Reshaping a minibinder for sporulation initiation phosphotransferase F

Our target is the bacterial sporulation initiation phosphotransferase F: MKRILVVEDDNSLSVLLRLIMKVQQEDWDVSSAATGVEALSQVEKFHPDLILLDIMMPEMDGLEVARRLHGDERYKDQKIVILSALNDAETQRKAKEAGVLEYWTKPISPDELREGMLRVLGPEEGDLL

We start from this 63-residue minibinder: MTLKELAELFRKAFIELFGLTPEEFKKEYPDPFKKYVEELKEKVEEQPEEDKELFKELIEIYQ

Predicted complex (target, then binder):
């Protein structure tokens, strides 16, 4: 069972993402955080296998969240994927420097979202062949 | 919050995430949309009584 933390400050979008994740894979355990500070706290509590992270958030943006986690020895290998409406080269470069695993742009199709999630989470332990 | 406001919030969320209105999503991805509605119905049962009617009305709009 994979644990997924969705970090998104828009409540309706956060709810939609969580419901769609359950549609795509019922056995994903999906939690959410509405701020960067809440995200940092949830990493300690929830121990996510993957963080799906928006950039545009007030006060602490998603790039700062990624930098803080990967600057901490406890979380330097935390899998982080950006899902953002921002598509400029400078933002993508900063995400790469922060150690973000992949950068996905909204809008994204449900098929692309599923395929991306499966790619970054890897096979379940029972799926070794 | 009114039904119109709730429906508009979810409409905007669909457009932002998928680039499709809920109606367009239903047409293009009918099985995922059906499952989404089923998940939403289950979530309604977890809501306080005062919010359940609003979510039930939203679900009727989707159908």
């Amino acid at each position: 069972m994979k644990r997924i933390l969705v970090v998104e400050d828009d409540n309706s979008l956060s709810v939609l993402l969580r419901l769609i994740m359950k549609v795509q894979q019922e056995d994903w355990d999906v939690s959410s955080a509405a701020t960067g500070v809440e995200a940092l706290s949830q990493v300690e509590k929830f121990h996510p296998d993957l963080i799906l992270l928006d950039i545009m958030m007030p006060e602490m943006d998603g790039l700062e969240v990624a930098r803080r986690l990967h600057g901490d020895e406890r979380y330097k290998d935390q899998k982080i994927v950006i899902l953002s409406a921002l598509n400029d080269a400078e933002t993508q470069r900063k995400a790469k420097e922060a150690g973000v695993l992949e950068y996905w742009t909204k809008p994204i199709s449900p098929d692309e979202l599923r395929e991306g999630m499966l790619r970054v989470l890897g096979p379940e332990e029972g799926d070794l062949l | 919050m009114t039904l119109k406001e709730l429906a508009e919030l979810f409409r905007k969320a669909f457009i932002e995430l998928f680039g499709l209105t809920p109606e367009e999503f239903k047409k293009e991805y009918p099985d995922p949309f059906k499952k989404y509605v089923e998940e939403l119905k289950e979530k309604v049962e977890e809501q306080p009584e005062e919010d359940k009617e609003l979510f039930k009305e939203l679900i009727e709009i989707y159908q």

The site is a largely hydrophobic helical face of the target, from Ser12 to Val23, beside a stretch running from Lys106 to Pro110. The binder meets it mainly with helices 1 and 3. All structures and binding effects here come from computation, not measurement. Each step alters the best design so far, the incumbent. Target residues are always identified as such; the rest are the binder's.

We begin with Tyr29→Phe and Glu39→Trp, and the predicted verdict is neutral for binding. Phe29 rests on target Pro110 as tyrosine did. Trp39 keeps target Lys22 and adds Val23, but Lys35 loses that same valine, so gains and losses may cancel. The starting design stays.

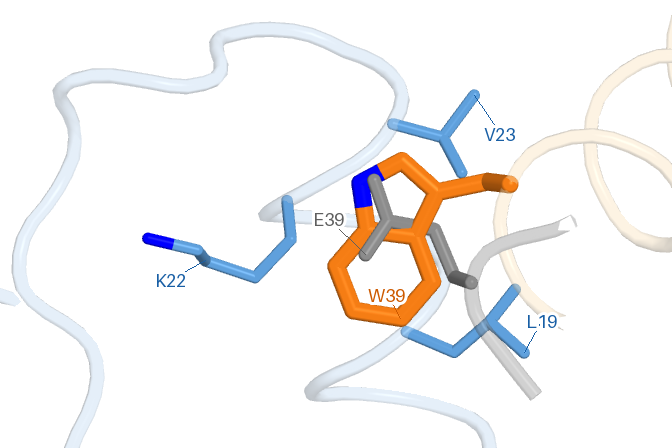
Glu39→Trp beside target Leu19, Lys22 and Val23, with the old side chain gray, the new one orange and the target's residues blue. Dashes in these pictures mark polar contacts in a single prediction; the text follows the consensus of the predictions, so the two can differ.

Following Phe10→Tyr, Ala13→Glu and Tyr36→Val, the binder is predicted to bind far more weakly. No reliable pose emerges, so we can only speculate. Ala13 lay against target Ser12 and Leu13, where a charge may fit badly, and valine may be too short to cover target Leu16, Leu19 and Ile20 as Tyr36 did.

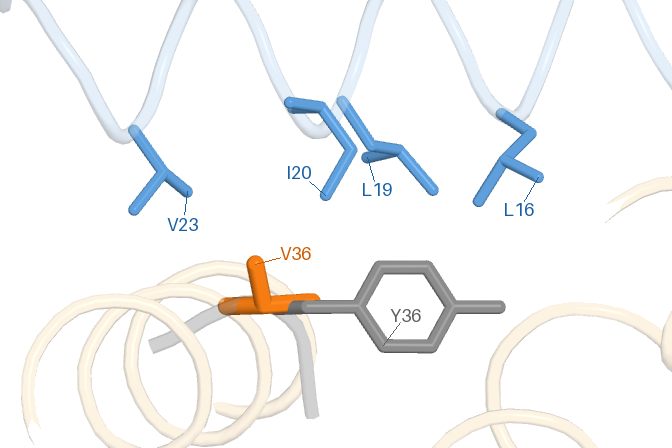
Tyr36→Val with target Leu16, Leu19, Ile20 and Val23.

So, the Leu9→Gly, Asp51→Asn variant versus the incumbent: the variant is expected to bind tighter. Position 9 only grazes target Ser12 either way, and position 51 stays out of the interface. Leu17 gains target Lys106, but the contacts explain little. Both substitutions carry forward.

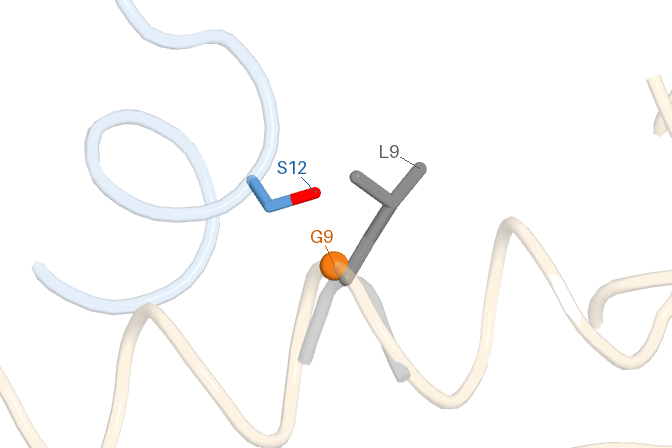
Leu9→Gly near target Ser12.

Next come Glu16→Thr, Glu39→Leu and Lys43→His, computed to be stabilizing for binding. Thr16 gives up target Leu13 and a salt bridge to target Lys106, though it still touches the lysine. On helix 3, Leu39 adds target Val23 to Leu19 and Lys22. His43 trades target Leu19 for Val15 and hydrogen-bonds to target Arg18, which also forms a salt bridge with Glu46. Plausibly, leucine suits the greasy patch and removing lysine's charge suits the arginine. We keep all three, unable to divide the credit.

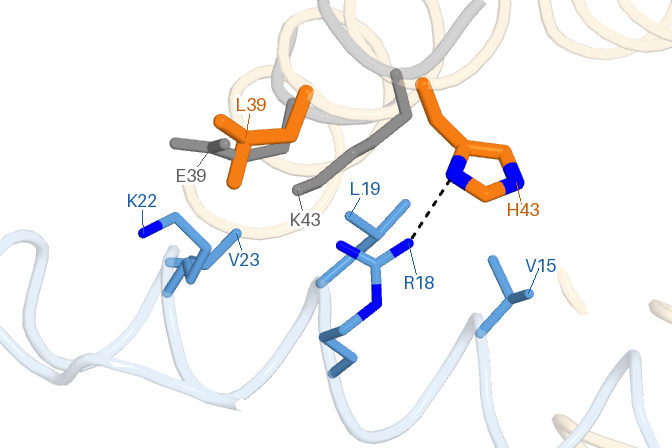
Glu39→Leu and Lys43→His with target Val15, Arg18, Leu19, Lys22 and Val23.

After Leu17→Met and Tyr36→His, predicted binding is weaker. Met17 retains the backbone hydrogen bond to target Ile108 but swaps target Leu16 for Leu83, and Phe18 loses target Ser109. His36 keeps tyrosine's partners, though a smaller, more polar ring may cover them less well. The incumbent stands.

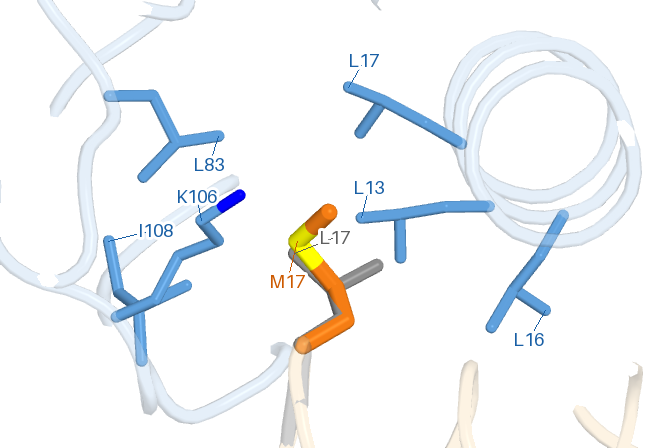
Leu17→Met among target Leu13, Leu16, Leu17, Leu83, Lys106 and Ile108.

How does Pro32→Val with Lys56→Arg compare? The variant and the incumbent are predicted to bind about equally. Val32 brushes target Ile20 as well as Val23, while position 56 has no lasting contact. Phe25 gains target Ile20, but Glu46 loses its salt bridge. Neither substitution is kept here.

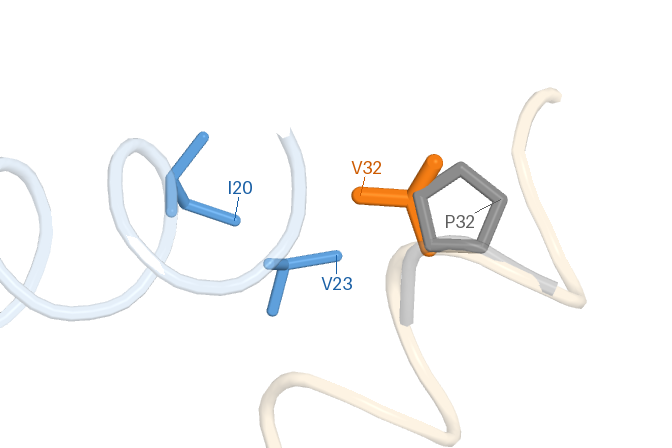
Pro32→Val near target Ile20 and Val23.

For Arg11→Asp and Phe55→Tyr, the modelled verdict is stabilizing. Position 11 in helix 1 makes no steady contact before or after, and Tyr55 in helix 4 merely skims target Asn11. The contacts offer no real explanation, but this variant becomes the incumbent.

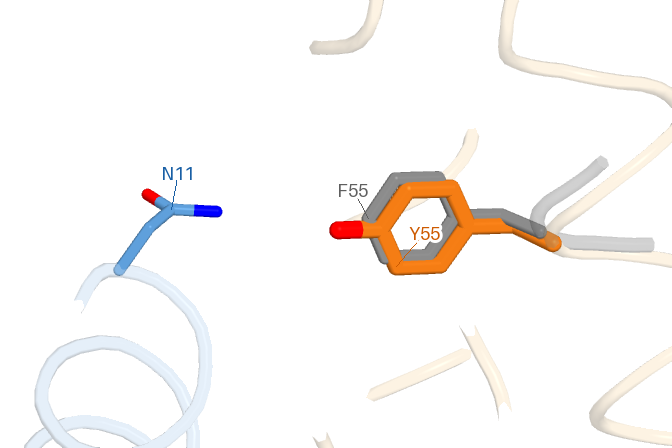
Phe55→Tyr near target Asn11.

Following Phe10→Tyr, Phe25→Val and Tyr29→Ile, expected binding is far weaker, and the complex cannot be modelled with confidence. Phe10 lay on target Ser12 and Val15, while Phe25 and Tyr29 both pressed on target Pro110. Aromatic rings stack well against proline, so removing both may be costly. We discard the variant.

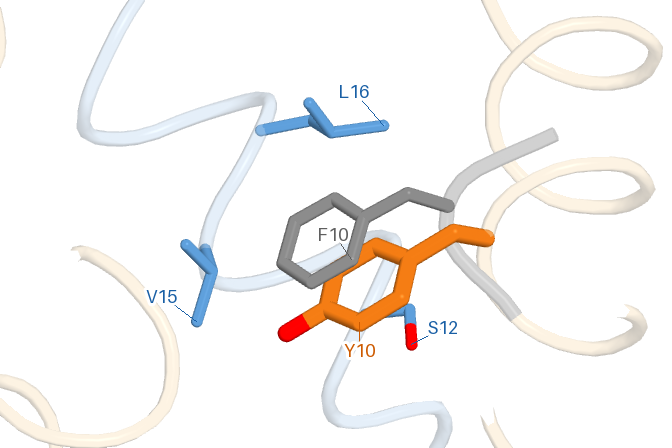
Phe10→Tyr with target Ser12, Val15 and Leu16.

Now set Phe10→Tyr with Phe18→Leu against the incumbent: the variant is predicted to bind more weakly. Tyr10 keeps phenylalanine's contacts, so it does not always disrupt the pose. Phe18 spanned target Leu16, Ile20, Ser109 and Pro110, whereas leucine holds only the proline. That shorter reach is the likelier cause.

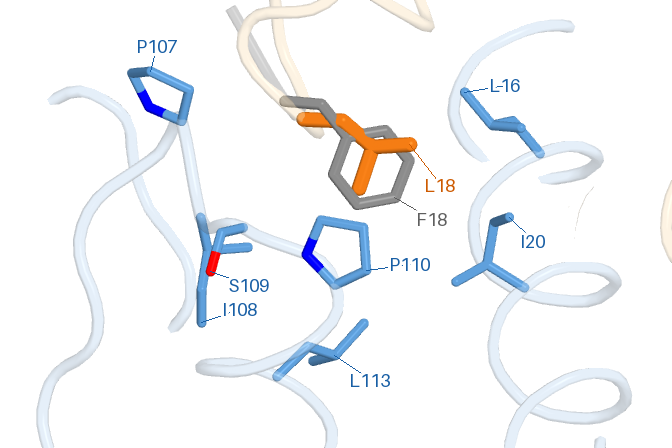
Phe18→Leu with target Leu16, Ile20, Ser109 and Pro110.

The step combining Pro32→Val, Val44→Ala and Leu54→Ala is computed to stabilize binding. Val32 again brushes target Ile20 and Val23, and the Glu46 salt bridge again disappears. Positions 44 and 54 have no steady target contact, old or new. Since Val32 brought no gain alongside Arg56, the alanines may help indirectly, though the contacts do not show how. All three carry forward.

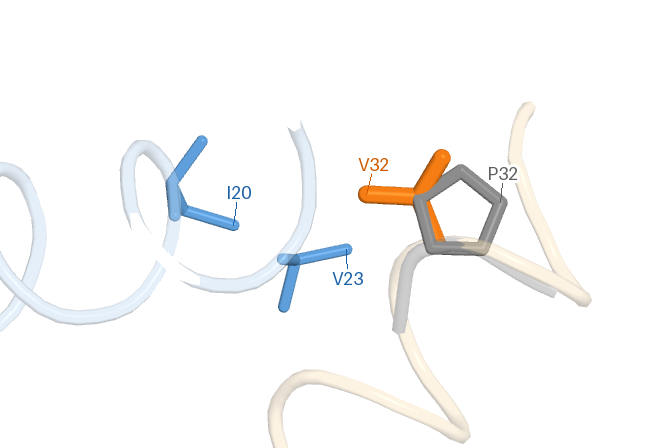
Pro32→Val beside target Ile20 and Val23.

With Phe14→Glu and Tyr36→Thr, the binder is expected to hold the target more weakly. Glu14 puts a charge against target Leu16 where a ring used to lie. Thr36 keeps target Leu19 but loses Leu16 and Ile20, and Phe18 and Phe25 lose packing too. The hydrophobic center appears to thin, and we keep the incumbent.

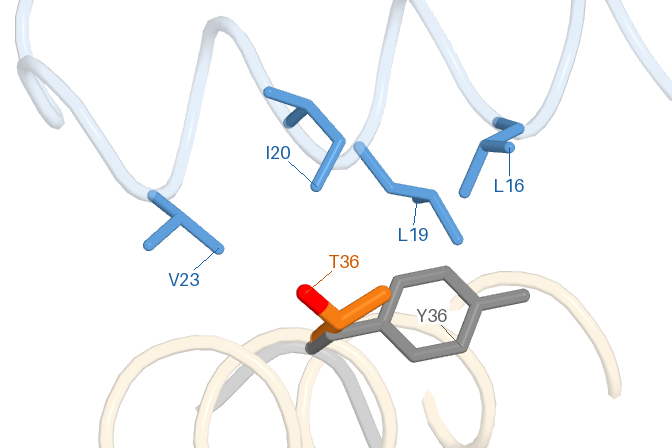
Tyr36→Thr with target Leu16, Leu19, Ile20 and Val23.

So, Phe10→Leu, Phe14→Tyr and Tyr36→His versus the incumbent: the variant is weaker in the prediction. Leu10 loses target Val15 and hardly reaches Ser12. Tyr14 and His36 preserve their contacts but bring more polar character to target Leu16, which probably suits it less.

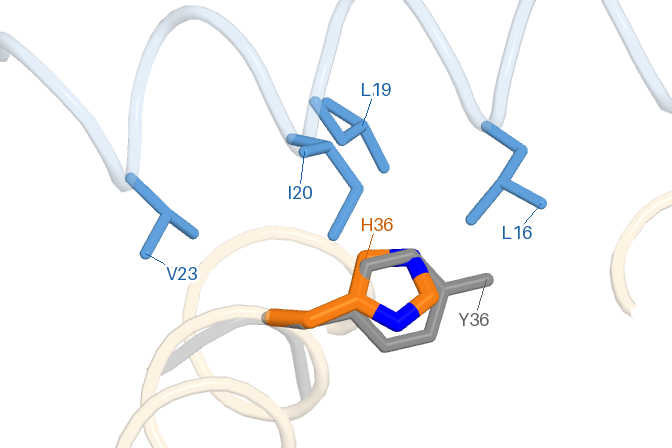
Tyr36→His with target Leu16, Leu19, Ile20 and Val23.

Phe25→Ala, Lys35→Met and Leu40→Tyr receive a predicted verdict of strongly destabilizing. Met35 extends from target Val23 to Leu19 and Lys22, but Ala25 lets go of target Pro110 and Tyr40 of target Leu19. Contacts along helix 1 also rearrange, suggesting that the binder shifts when these supports go.

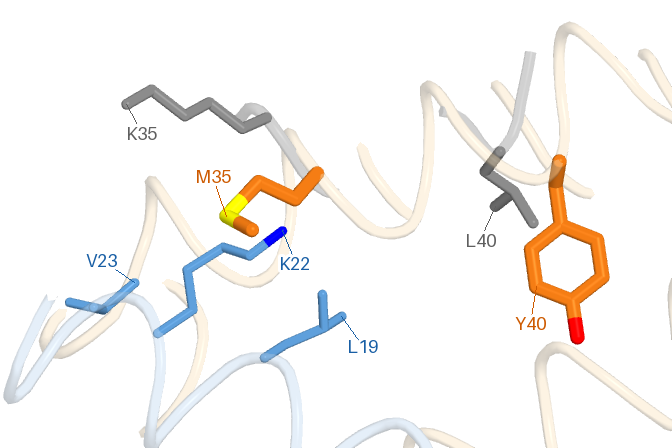
Lys35→Met and Leu40→Tyr with target Leu19, Lys22 and Val23, the old binder laid onto the new pose.

Following Ala13→Thr, Phe18→Ser and Lys35→Gln, modelled binding is much weaker. Thr13 loses target Leu16. Ser18 leaves target Leu16 and Ile20 and only skirts the neighboring loop. Gln35 adds target Leu19, and Tyr29 hydrogen-bonds to target Asp111, but these gains apparently cannot make up for the lost hydrophobic packing.

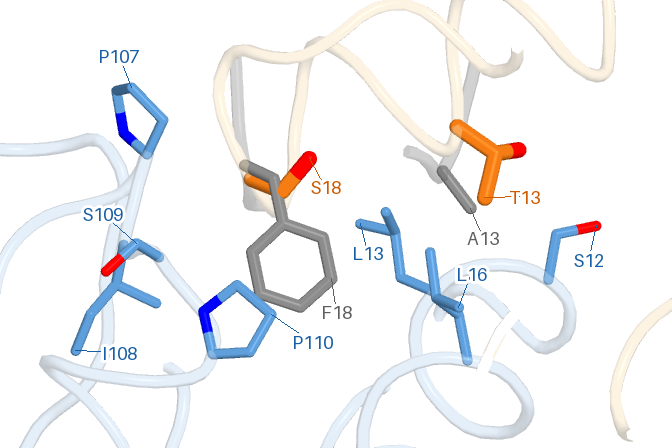
Phe18→Ser and Ala13→Thr with target Ser12, Leu13, Leu16 and Pro107 through Pro110.

Compare Phe10→Arg and Ala13→Lys with the incumbent, and the variant is expected to bind far more weakly. Lys13 makes a salt bridge to target Asp10 but loses target Leu16, while Arg10 loosens on target Ser12 and Val15. Thr16 and Leu17 both release target Lys106. Long, charged side chains seem to keep helix 1 from seating closely.

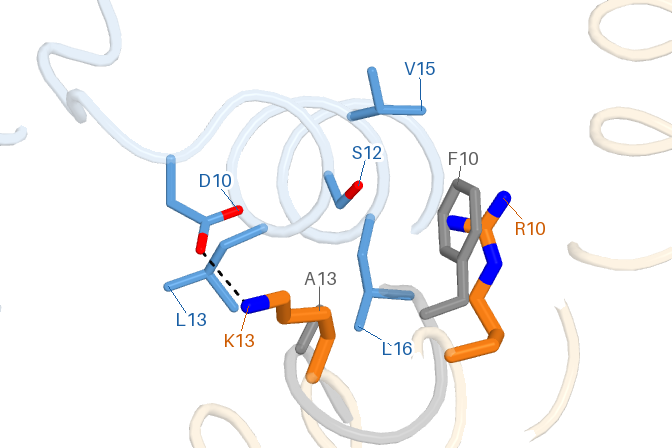
Ala13→Lys and Phe10→Arg with target Asp10, Ser12, Leu13, Val15 and Leu16.

Then we have Phe18→Leu, Gly19→Phe and Leu39→Tyr, predicted to be heavily destabilizing. Phe19 packs against target Pro107, which glycine only grazed, and Tyr39 keeps leucine's partners. But Leu18 loses target Leu16 and Ser109, and helix 1 again releases target Lys106. Extra bulk in the loop evidently does not rescue this combination.

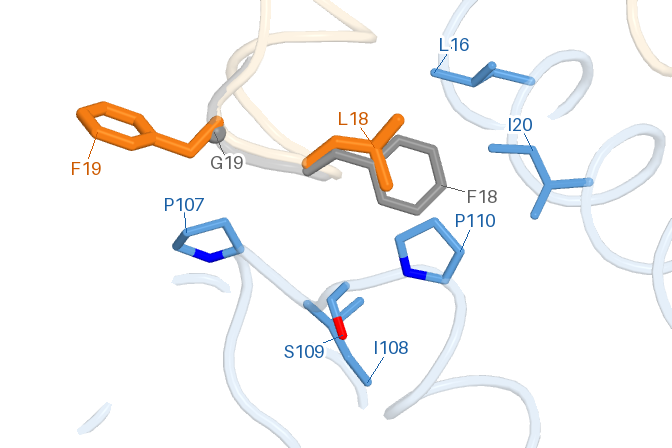
Phe18→Leu and Gly19→Phe with target Leu16, Ile20 and Pro107 through Pro110.

After Phe14→Leu and Val32→Met, computed binding is weaker. Leu14 still touches target Leu16, and Met32 now packs on target Ile20, Val23 and Pro110. Yet Phe25 loses that proline, Phe18 loses target Leu16 and Leu17 loses target Lys106. Methionine may be displacing useful packing, or leucine may fill less space than the ring.

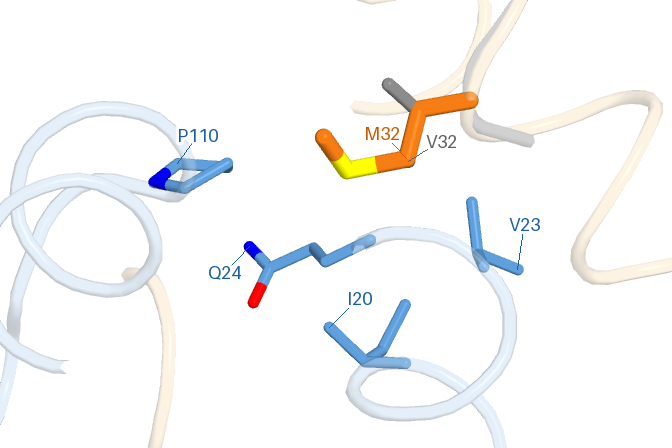
Val32→Met with target Ile20, Val23, Gln24 and Pro110.

The best design overall carries Leu9→Gly, Arg11→Asp, Glu16→Thr, Pro32→Val, Glu39→Leu, Lys43→His, Val44→Ala, Asp51→Asn, Leu54→Ala and Phe55→Tyr. Its interface is modelled with confidence, and it is predicted to bind far better than the start: MTLKELAEGFDKAFITLFGLTPEEFKKEYPDVFKKYVELLKEHAEEQPEENKEAYKELIEIYQ

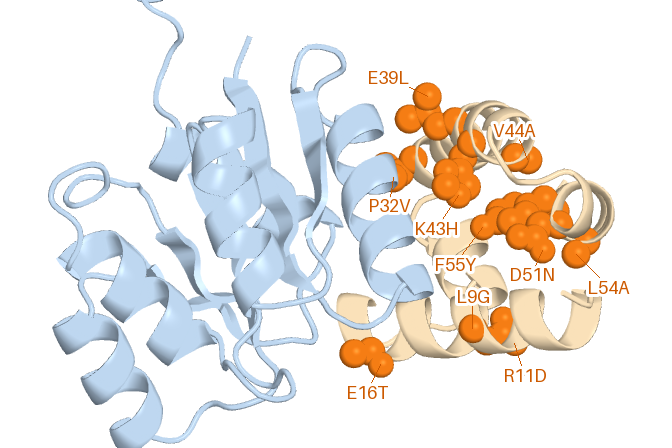
The final complex, with the target pale blue, the binder pale orange and side chains that differ from the start as orange spheres.

What, then, does this target want? With substitutions always made in groups, these are inferences, but the predictions favor large hydrophobic rings around target Val15, Leu16 and Ile20, supplied by Phe10, Phe14, Phe18 and Tyr36. They favor a small residue at 13, leucine at 17 with its backbone hydrogen bond to target Ile108, and aromatics at 25 and 29 against target Pro110. On helix 3, they favor leucines at 39 and 40 over target Leu19, and histidine at 43 beside target Arg18. They argue against shrinking the central rings, placing charges at 10, 13 or 14, and trading close hydrophobic packing for a salt bridge or hydrogen bond at the rim.